The residue that stands out at this site is a glutamate on a helix of the target, a DUF4236 domain-containing protein from bacteria. The starting binder, a minibinder of 64 residues, meets it with two arginines and a tryptophan. Everything below, poses and outcomes alike, is a structure prediction model's reading of the interface, not a laboratory measurement.

Target sequence: MGPDLRGVLLGLVEVYQRQERWQDAIACLEKLRRLEPDDVVVKLSLAELLLDAHPGDKNICQKVVRLAEGIENDTSIHAALLLYKARALHGLGLLDAARETLTAALRRKKGRSEELLRALRYERALVYEDLGQRRRSRSELEKLYAEDPDYEDVAERLGL

Starting binder sequence: MEGLSEEELAERIDRAGEELEKASKSEYGKFRKILRELQSAAENLGSEELVNKALDVWFKFFGR

Predicted structure:
């Protein structure tokens, strides 16, 4: 498929997403995924859209977990998809699995997007908190704060 | 994005990042599209450096 068709479909996704026409946006990305089954960036876009459109919906979380099935920690794009898999597992209450997914994605730090690594650590801090591992959660948040005092809601979570 | 050199992709990623620093949130949607196209192009080239560059912009402005 040509880059122009990919661009058109992604443009339609953006328009539908802005209009809160979630089903139409999802259908466009599913079409793109069928046309480009080996494109991990398309899977990444779809996982993001599904979780944005239906936060906390367990059926949607299950779909995202299936979408990311078999994904290893190969490139930063793969690690980004693992982040969305972990967010979906977290939404399902599968906390040990979410932590394991994030920990695996975090084992490779060299040659990785720094902002992605921060997003992975932040999500793991949230999972640690729900696991009752407050020392580990706070340790992650303190490191994130030291790197960027304005990162997400880290200062608020630390009581600062 | 088809046929762009690594240098041309790097310049487009830098430009997208610079524009996002100035953009209102209502303008963010077009950069989502552009950055996804740039991520795919960088991945298809096999350039780890450019993939990371594009993802750094992405997660700085859209990551949660």

That glutamate is the target's Glu48. Nearby lie target hydrophobics such as Leu10, Val41 and Ile77, along with the acids Glu14 and Asp52. Farther along, binder Phe59 packs among target Ala80, Leu83, Leu116 and Ala119, while binder Asn52 and Asp56 hydrogen-bond around target residues 111 to 115.

## Variant 1: phenylalanine 59 to tyrosine

Per the run, changing binder phenylalanine 59 to tyrosine appears to compromise predicted binding badly. The parent sequence stays as it is. The phenylalanine packs on target Ala80, Leu83, Glu115, Leu116 and Ala119; the tyrosine keeps all of these but Ala119. Binder Glu48 gains modelled polar contacts with target Ser76 and Arg112, yet the prediction still falls. The likely problem is a polar hydroxyl placed in a mostly greasy pocket.

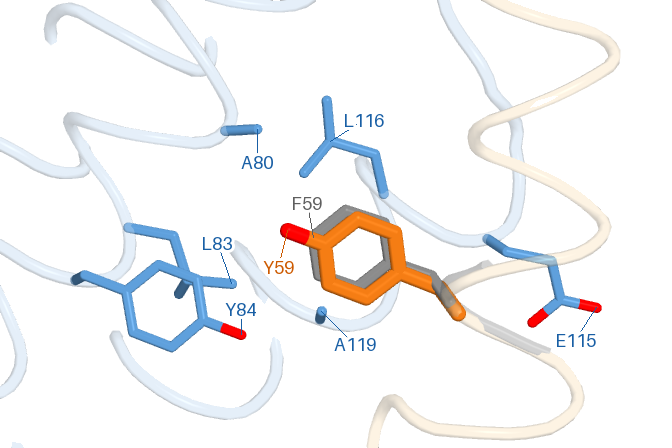
Close-up of phenylalanine 59 to tyrosine, with the old side chain gray, the new one orange and target residues, including Leu83, Leu116 and Ala119, blue. Throughout, dashed lines are the polar contacts of just the one model drawn; the description keeps to bonds found in a majority of the models.

## Variant 2: glutamate 43 to arginine

After glutamate 43 to arginine, the binder is predicted to show a large loss in affinity relative to the running best, so the edit is dropped. Binder Glu43 hydrogen-bonds to target Thr75 and packs on target Ile77. Arg43 makes only light contact with target Asp38, Asp39, Val41 and Ile77. Binder Lys33 and Arg36 also lose some packing. Reversing the charge probably gives up a settled polar contact without a firm replacement, even with acids close by.

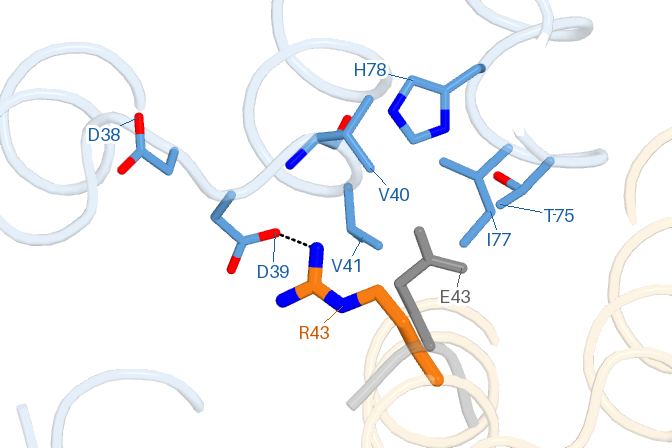
Close-up of glutamate 43 to arginine, with target Asp38, Asp39, Val41, Thr75 and Ile77 among the residues drawn.

## Variant 3: glutamate 2 to tyrosine

Per the model, glutamate 2 to tyrosine probably does not alter affinity for the target. The parent sequence is kept. Binder Glu2, in a loop near the start of the chain, packs on target Pro3; Tyr2 instead lightly touches target Arg6. One small contact replaces another, which may be why neither the lost charge nor the added ring matters much.

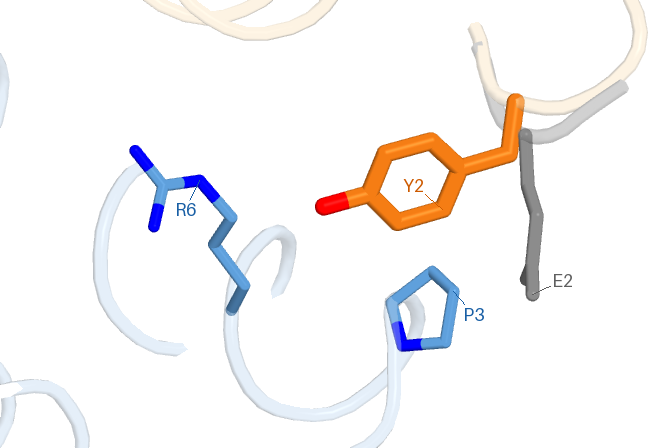
Close-up of glutamate 2 to tyrosine, with target Pro3 and Arg6 drawn.

## Variant 4: phenylalanine 62 to tryptophan

Per the run, phenylalanine 62 to tryptophan appears to be neutral for predicted binding, and it is not carried forward. On the binder's third helix, both the old and the new side chain only graze target Glu48. Binder Ser40 gains packing on target Val41, with no visible benefit. The larger aromatic ring probably finds no additional target surface to cover.

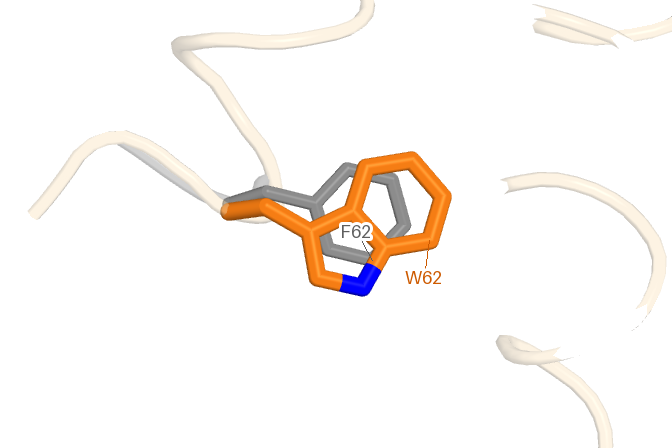
Close-up of phenylalanine 62 to tryptophan, where no target residue is close enough to be drawn.

## Variant 5: arginine 36 to phenylalanine

After arginine 36 to phenylalanine, the binder is predicted to show a gain in affinity over the running best, and the edit joins the parent sequence. Binder Arg36 packs on target Val41 and Leu44, hydrogen-bonds to Ser45 and forms a salt bridge with Glu48. Phe36 gives up the polar contacts and packs on target Arg6, Leu10, Val41, Val42 and Ser45. A large nonpolar ring plausibly suits this greasy stretch better than a charge does, and binder Arg32 still pairs with target Glu48. The hydrogen bond from binder Glu43 to target Thr75 disappears here too, so its loss alone need not be ruinous.

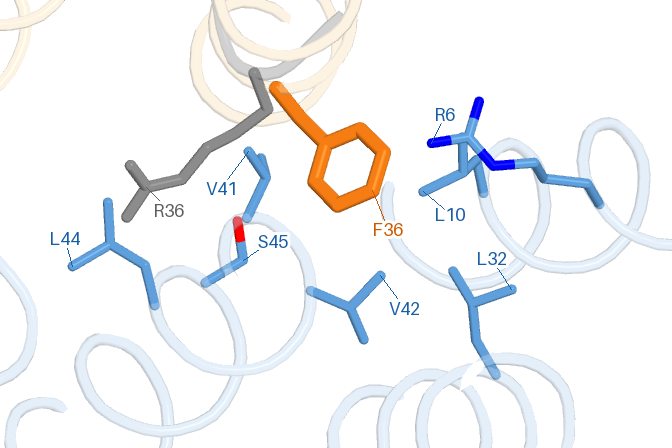
Close-up of arginine 36 to phenylalanine, with target Arg6, Leu10, Val41, Val42 and Ser45 among the residues drawn.

## Variant 6: serine 26 to alanine, glutamate 48 to isoleucine, aspartate 56 to arginine

Per the model, this trio of edits probably lowers affinity for the target by a wide margin, and none is kept. Binder Ser26 loses a light contact with target Arg18, and binder Glu48 loses its packing on target Gly111. Binder Asp56 changes most: its hydrogen bonds to target Ser113 and to the backbone of Glu114 and Glu115 vanish, leaving Arg56 packed on Glu115. Losing that polar network is a plausible cause, but the three edits are not separated.

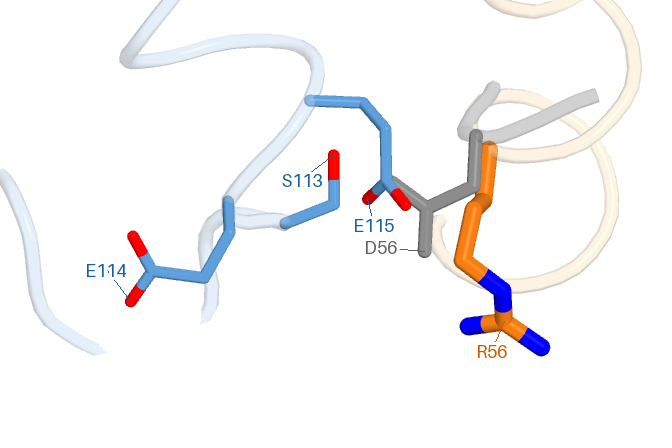
Close-up of aspartate 56 to arginine, with target Ser113, Glu114 and Glu115 drawn.

## Variant 7: tryptophan 58 to phenylalanine

Per the run, tryptophan 58 to phenylalanine appears to compromise predicted binding, and the parent sequence stands. In the parent, binder Trp58 packs on target Glu48 and hydrogen-bonds to target Tyr84. Phe58 keeps the packing but has no polar group with which to make the hydrogen bond, the simplest explanation for the decline. Binder Arg32 also loses its hydrogen bond to target Gln17.

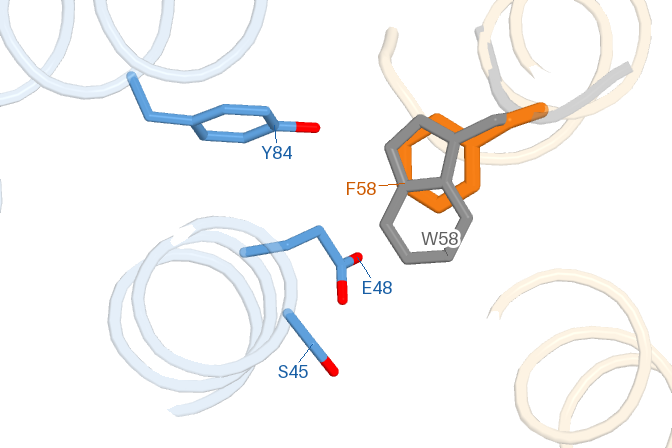
Close-up of tryptophan 58 to phenylalanine, with target Ser45, Glu48 and Tyr84 drawn.

## Variant 8: lysine 33 to arginine

After lysine 33 to arginine, the binder is predicted to show a gain in affinity over the running best. The edit enters the parent sequence. Binder Lys33 packs on target Leu10, Gly11 and Glu14. Arg33 drops the glycine contact, keeps the other two and adds a salt bridge with Glu14. The positive charge is unchanged; the larger arginine head group probably engages the acid more effectively.

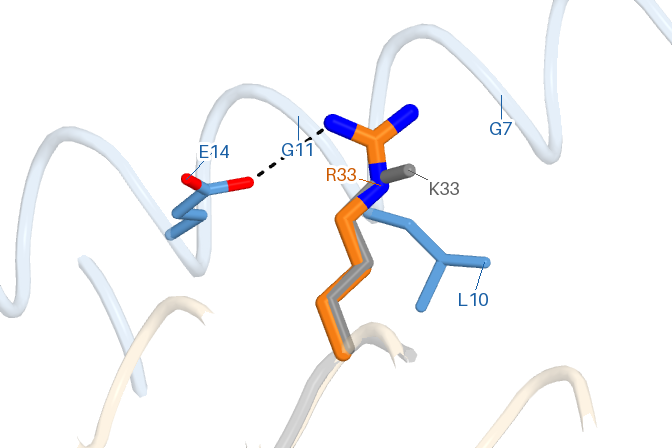
Close-up of lysine 33 to arginine, with target Gly7, Leu10, Gly11 and Glu14 drawn.

## Variant 9: serine 40 to alanine

Per the model, serine 40 to alanine probably lowers affinity for the target, and by a lot, so the serine stays. Binder Ser40 hydrogen-bonds to target Arg6, whereas Ala40 merely brushes it. Binder Arg32 also loses packing on target Glu48, though its salt bridges persist. The missing hydroxyl accounts for the lost hydrogen bond, but so large a predicted drop is more than that one contact clearly explains.

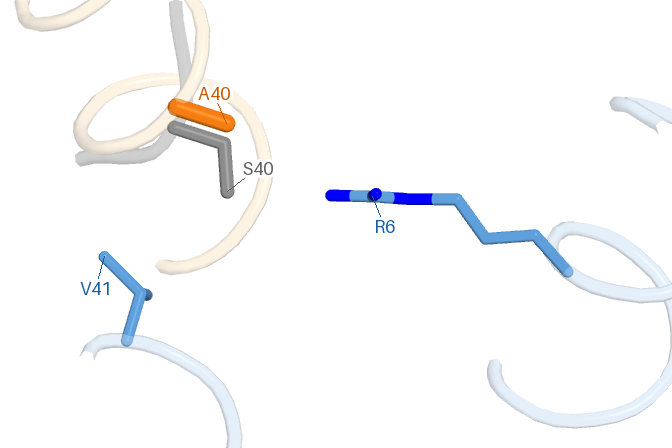
Close-up of serine 40 to alanine, with target Arg6 and Val41 drawn.

## Variant 10: phenylalanine 36 to leucine, glutamate 37 to isoleucine, leucine 55 to glutamine

Per the run, these three edits together appear to compromise predicted binding severely, and all are dropped. Binder Leu36 only lightly touches target Leu10, Val41 and Ser45, where Phe36 packs widely. Ile37 gains packing on target Gly7. Gln55 hydrogen-bonds to the backbone of target Ser76 but loses its contact with target Ile77. Reduced nonpolar coverage is the likely theme, though the edits cannot be ranked against one another.

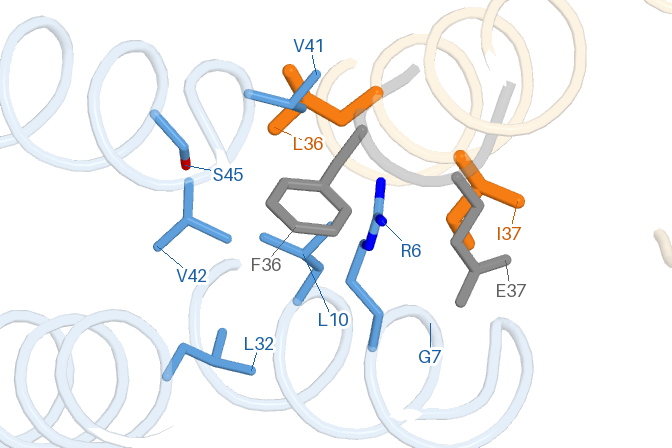
Close-up of phenylalanine 36 to leucine and glutamate 37 to isoleucine, with target Arg6, Gly7, Leu10 and Val41 among the residues drawn.

## Variant 11: tryptophan 58 to phenylalanine, with arginine 33 in place

After tryptophan 58 to phenylalanine in the newer parent sequence, the binder is predicted to show a loss in affinity relative to the running best. Tryptophan is retained. Phe58 packs on both target Glu48 and Tyr84, but the hydrogen bond to Tyr84 is again gone. Extra ring packing evidently does not compensate, which fits a role for the tryptophan's polar group.

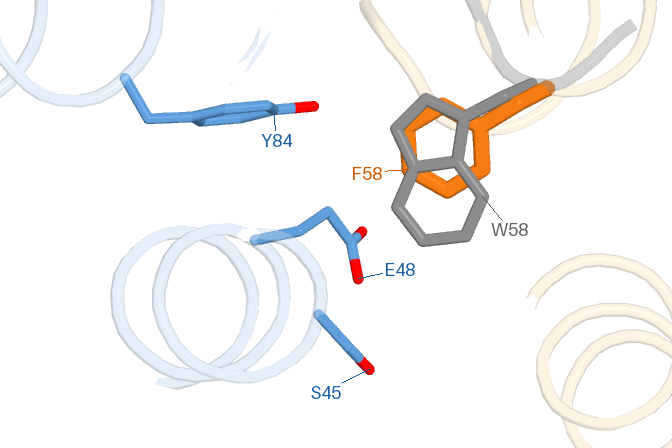
Close-up of tryptophan 58 to phenylalanine in the later parent, with target Ser45, Glu48 and Tyr84 drawn.

## Variant 12: leucine 38 to isoleucine

Per the model, leucine 38 to isoleucine probably lowers affinity for the target sharply, and the edit is not kept. Neither side chain has a steady target contact. Elsewhere, binder Arg32 loses its salt bridge with target Asp52, while binder Lys25 gains one. The contacts do not explain the size of the drop; the changed side-chain shape may disturb packing inside the binder.

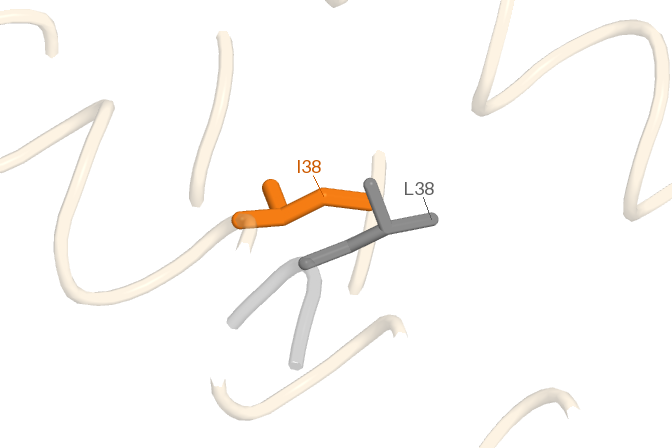
Close-up of leucine 38 to isoleucine, where no target residue is close enough to be drawn.

## Variant 13: leucine 55 to lysine

Per the run, leucine 55 to lysine appears to compromise predicted binding severely, leaving the parent sequence unchanged. Binder Leu55 packs on target Ser76, Ile77 and Ser113. With Lys55 the model cannot place the complex reliably, so there are no new contacts to interpret. A charged side chain is probably a poor substitute for a greasy one beside Ile77.

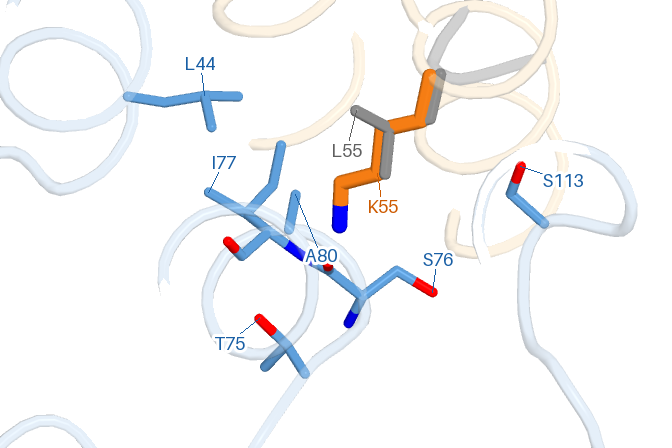
Close-up of leucine 55 to lysine, laid onto the earlier design's pose, with target Ser76, Ile77 and Ser113 among the residues drawn.

## Variant 14: phenylalanine 36 to tyrosine

After phenylalanine 36 to tyrosine, the binder is predicted to show a large loss in affinity relative to the running best, and phenylalanine remains. Tyr36 keeps the packing on target Arg6, Leu10, Val41, Val42 and Ser45, losing only Leu32. Hydrogen bonds from binder Arg32 to target Gln17 and from binder Ser40 to target Arg6 also disappear. The added hydroxyl is probably unwelcome in this largely nonpolar setting.

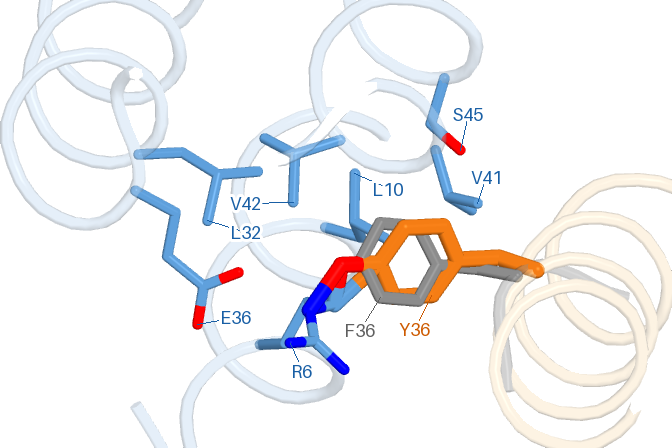
Close-up of phenylalanine 36 to tyrosine, with target Leu10, Leu32, Val41 and Val42 among the residues drawn.

## Variant 15: lysine 30 to asparagine

Per the model, lysine 30 to asparagine probably lowers affinity for the target substantially, so the lysine is kept. Both side chains only lightly touch target Glu14. Nearby, binder Arg32 loses its contacts with target Gln17 and Asp52, and Arg33 loses packing on Glu14. Removing a positive charge from an acidic neighborhood is a plausible cost, although the direct contact hardly changes.

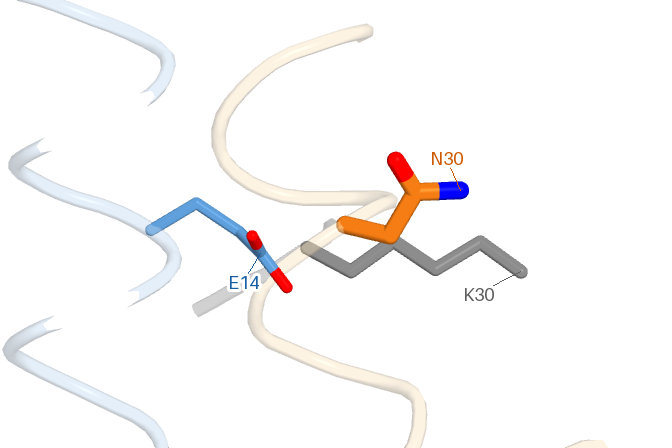
Close-up of lysine 30 to asparagine, with target Glu14 drawn.

## Variant 16: arginine 32 to lysine, glutamine 39 to methionine, serine 40 to alanine

Per the run, these three edits together appear to boost predicted binding, and all enter the parent sequence. Binder Lys32 loses the hydrogen bond to target Gln17 but keeps salt bridges with Glu48 and Asp52. Met39 packs on target Ile77 as well as Val41, and Ala40 packs on Val41 after giving up the hydrogen bond to Arg6. More nonpolar cover may help. Since serine 40 to alanine alone scores far worse in the same parent, its partners must offset or change its effect; their shares are unknown.

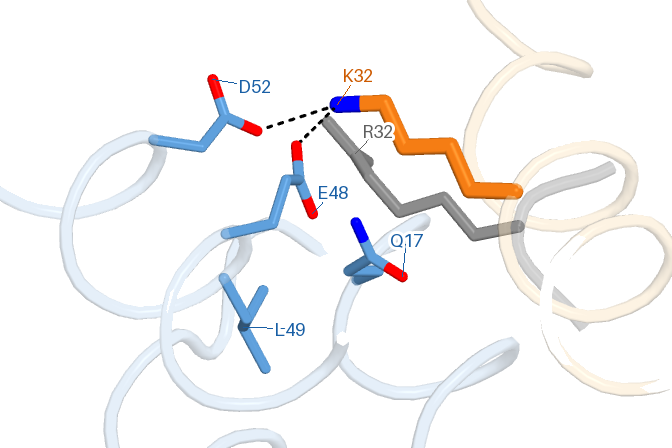
Close-up of arginine 32 to lysine, with target Gln17, Glu48, Leu49 and Asp52 drawn.

## The best design and what the target wants

The last parent sequence is the overall best, predicted to be far better than the start, with a confidently modelled interface. It carries Lys32, Arg33, Phe36, Met39 and Ala40.

Final binder sequence: MEGLSEEELAERIDRAGEELEKASKSEYGKFKRILFELMAAAENLGSEELVNKALDVWFKFFGR

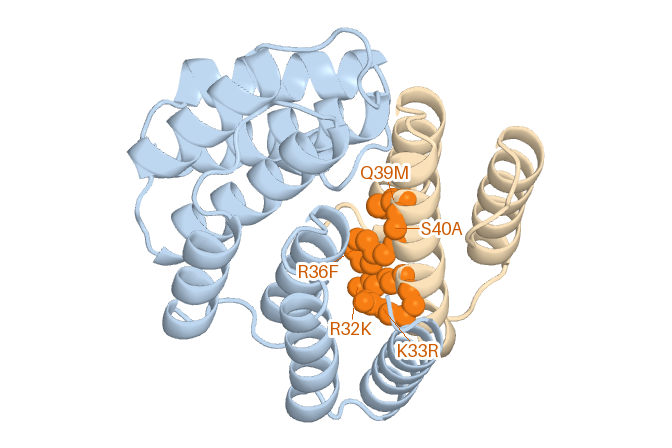
The whole final complex, target pale blue and binder pale orange, with the side chains that differ from the start shown as orange spheres.

The predictions favor a binder that pairs nonpolar packing with well-placed charge. Binder position 36 wants a large, purely nonpolar aromatic against target Leu10, Val41 and their neighbors: phenylalanine beats arginine and tyrosine, while leucine fails only in company. Position 59 likewise favors phenylalanine over tyrosine. Position 55 favors leucine; lysine fares badly alone, and glutamine does so within a group.

Positive charge suits binder positions 30, 32 and 33, which face target Glu14, Glu48 and Asp52. Arginine is favored over lysine at 33, while lysine at 32 is tested only alongside other edits. Tryptophan 58 is worth keeping for its packing on Glu48 and its hydrogen bond to Tyr84. Asn52 and Asp56 supply polar contacts around target residues 111 to 115; replacing Asp56 with arginine looks risky, though that evidence comes from a combined variant.

The predictions advise against a hydroxyl on the rings at 36 and 59, a reversed charge at 43, and even a subtle change at 38, which touches no target residue. Methionine 39 and alanine 40 are best treated as a package with lysine 32, because alanine 40 alone is predicted to be harmful. Positions 2 and 62 appear tolerant of the single changes tried.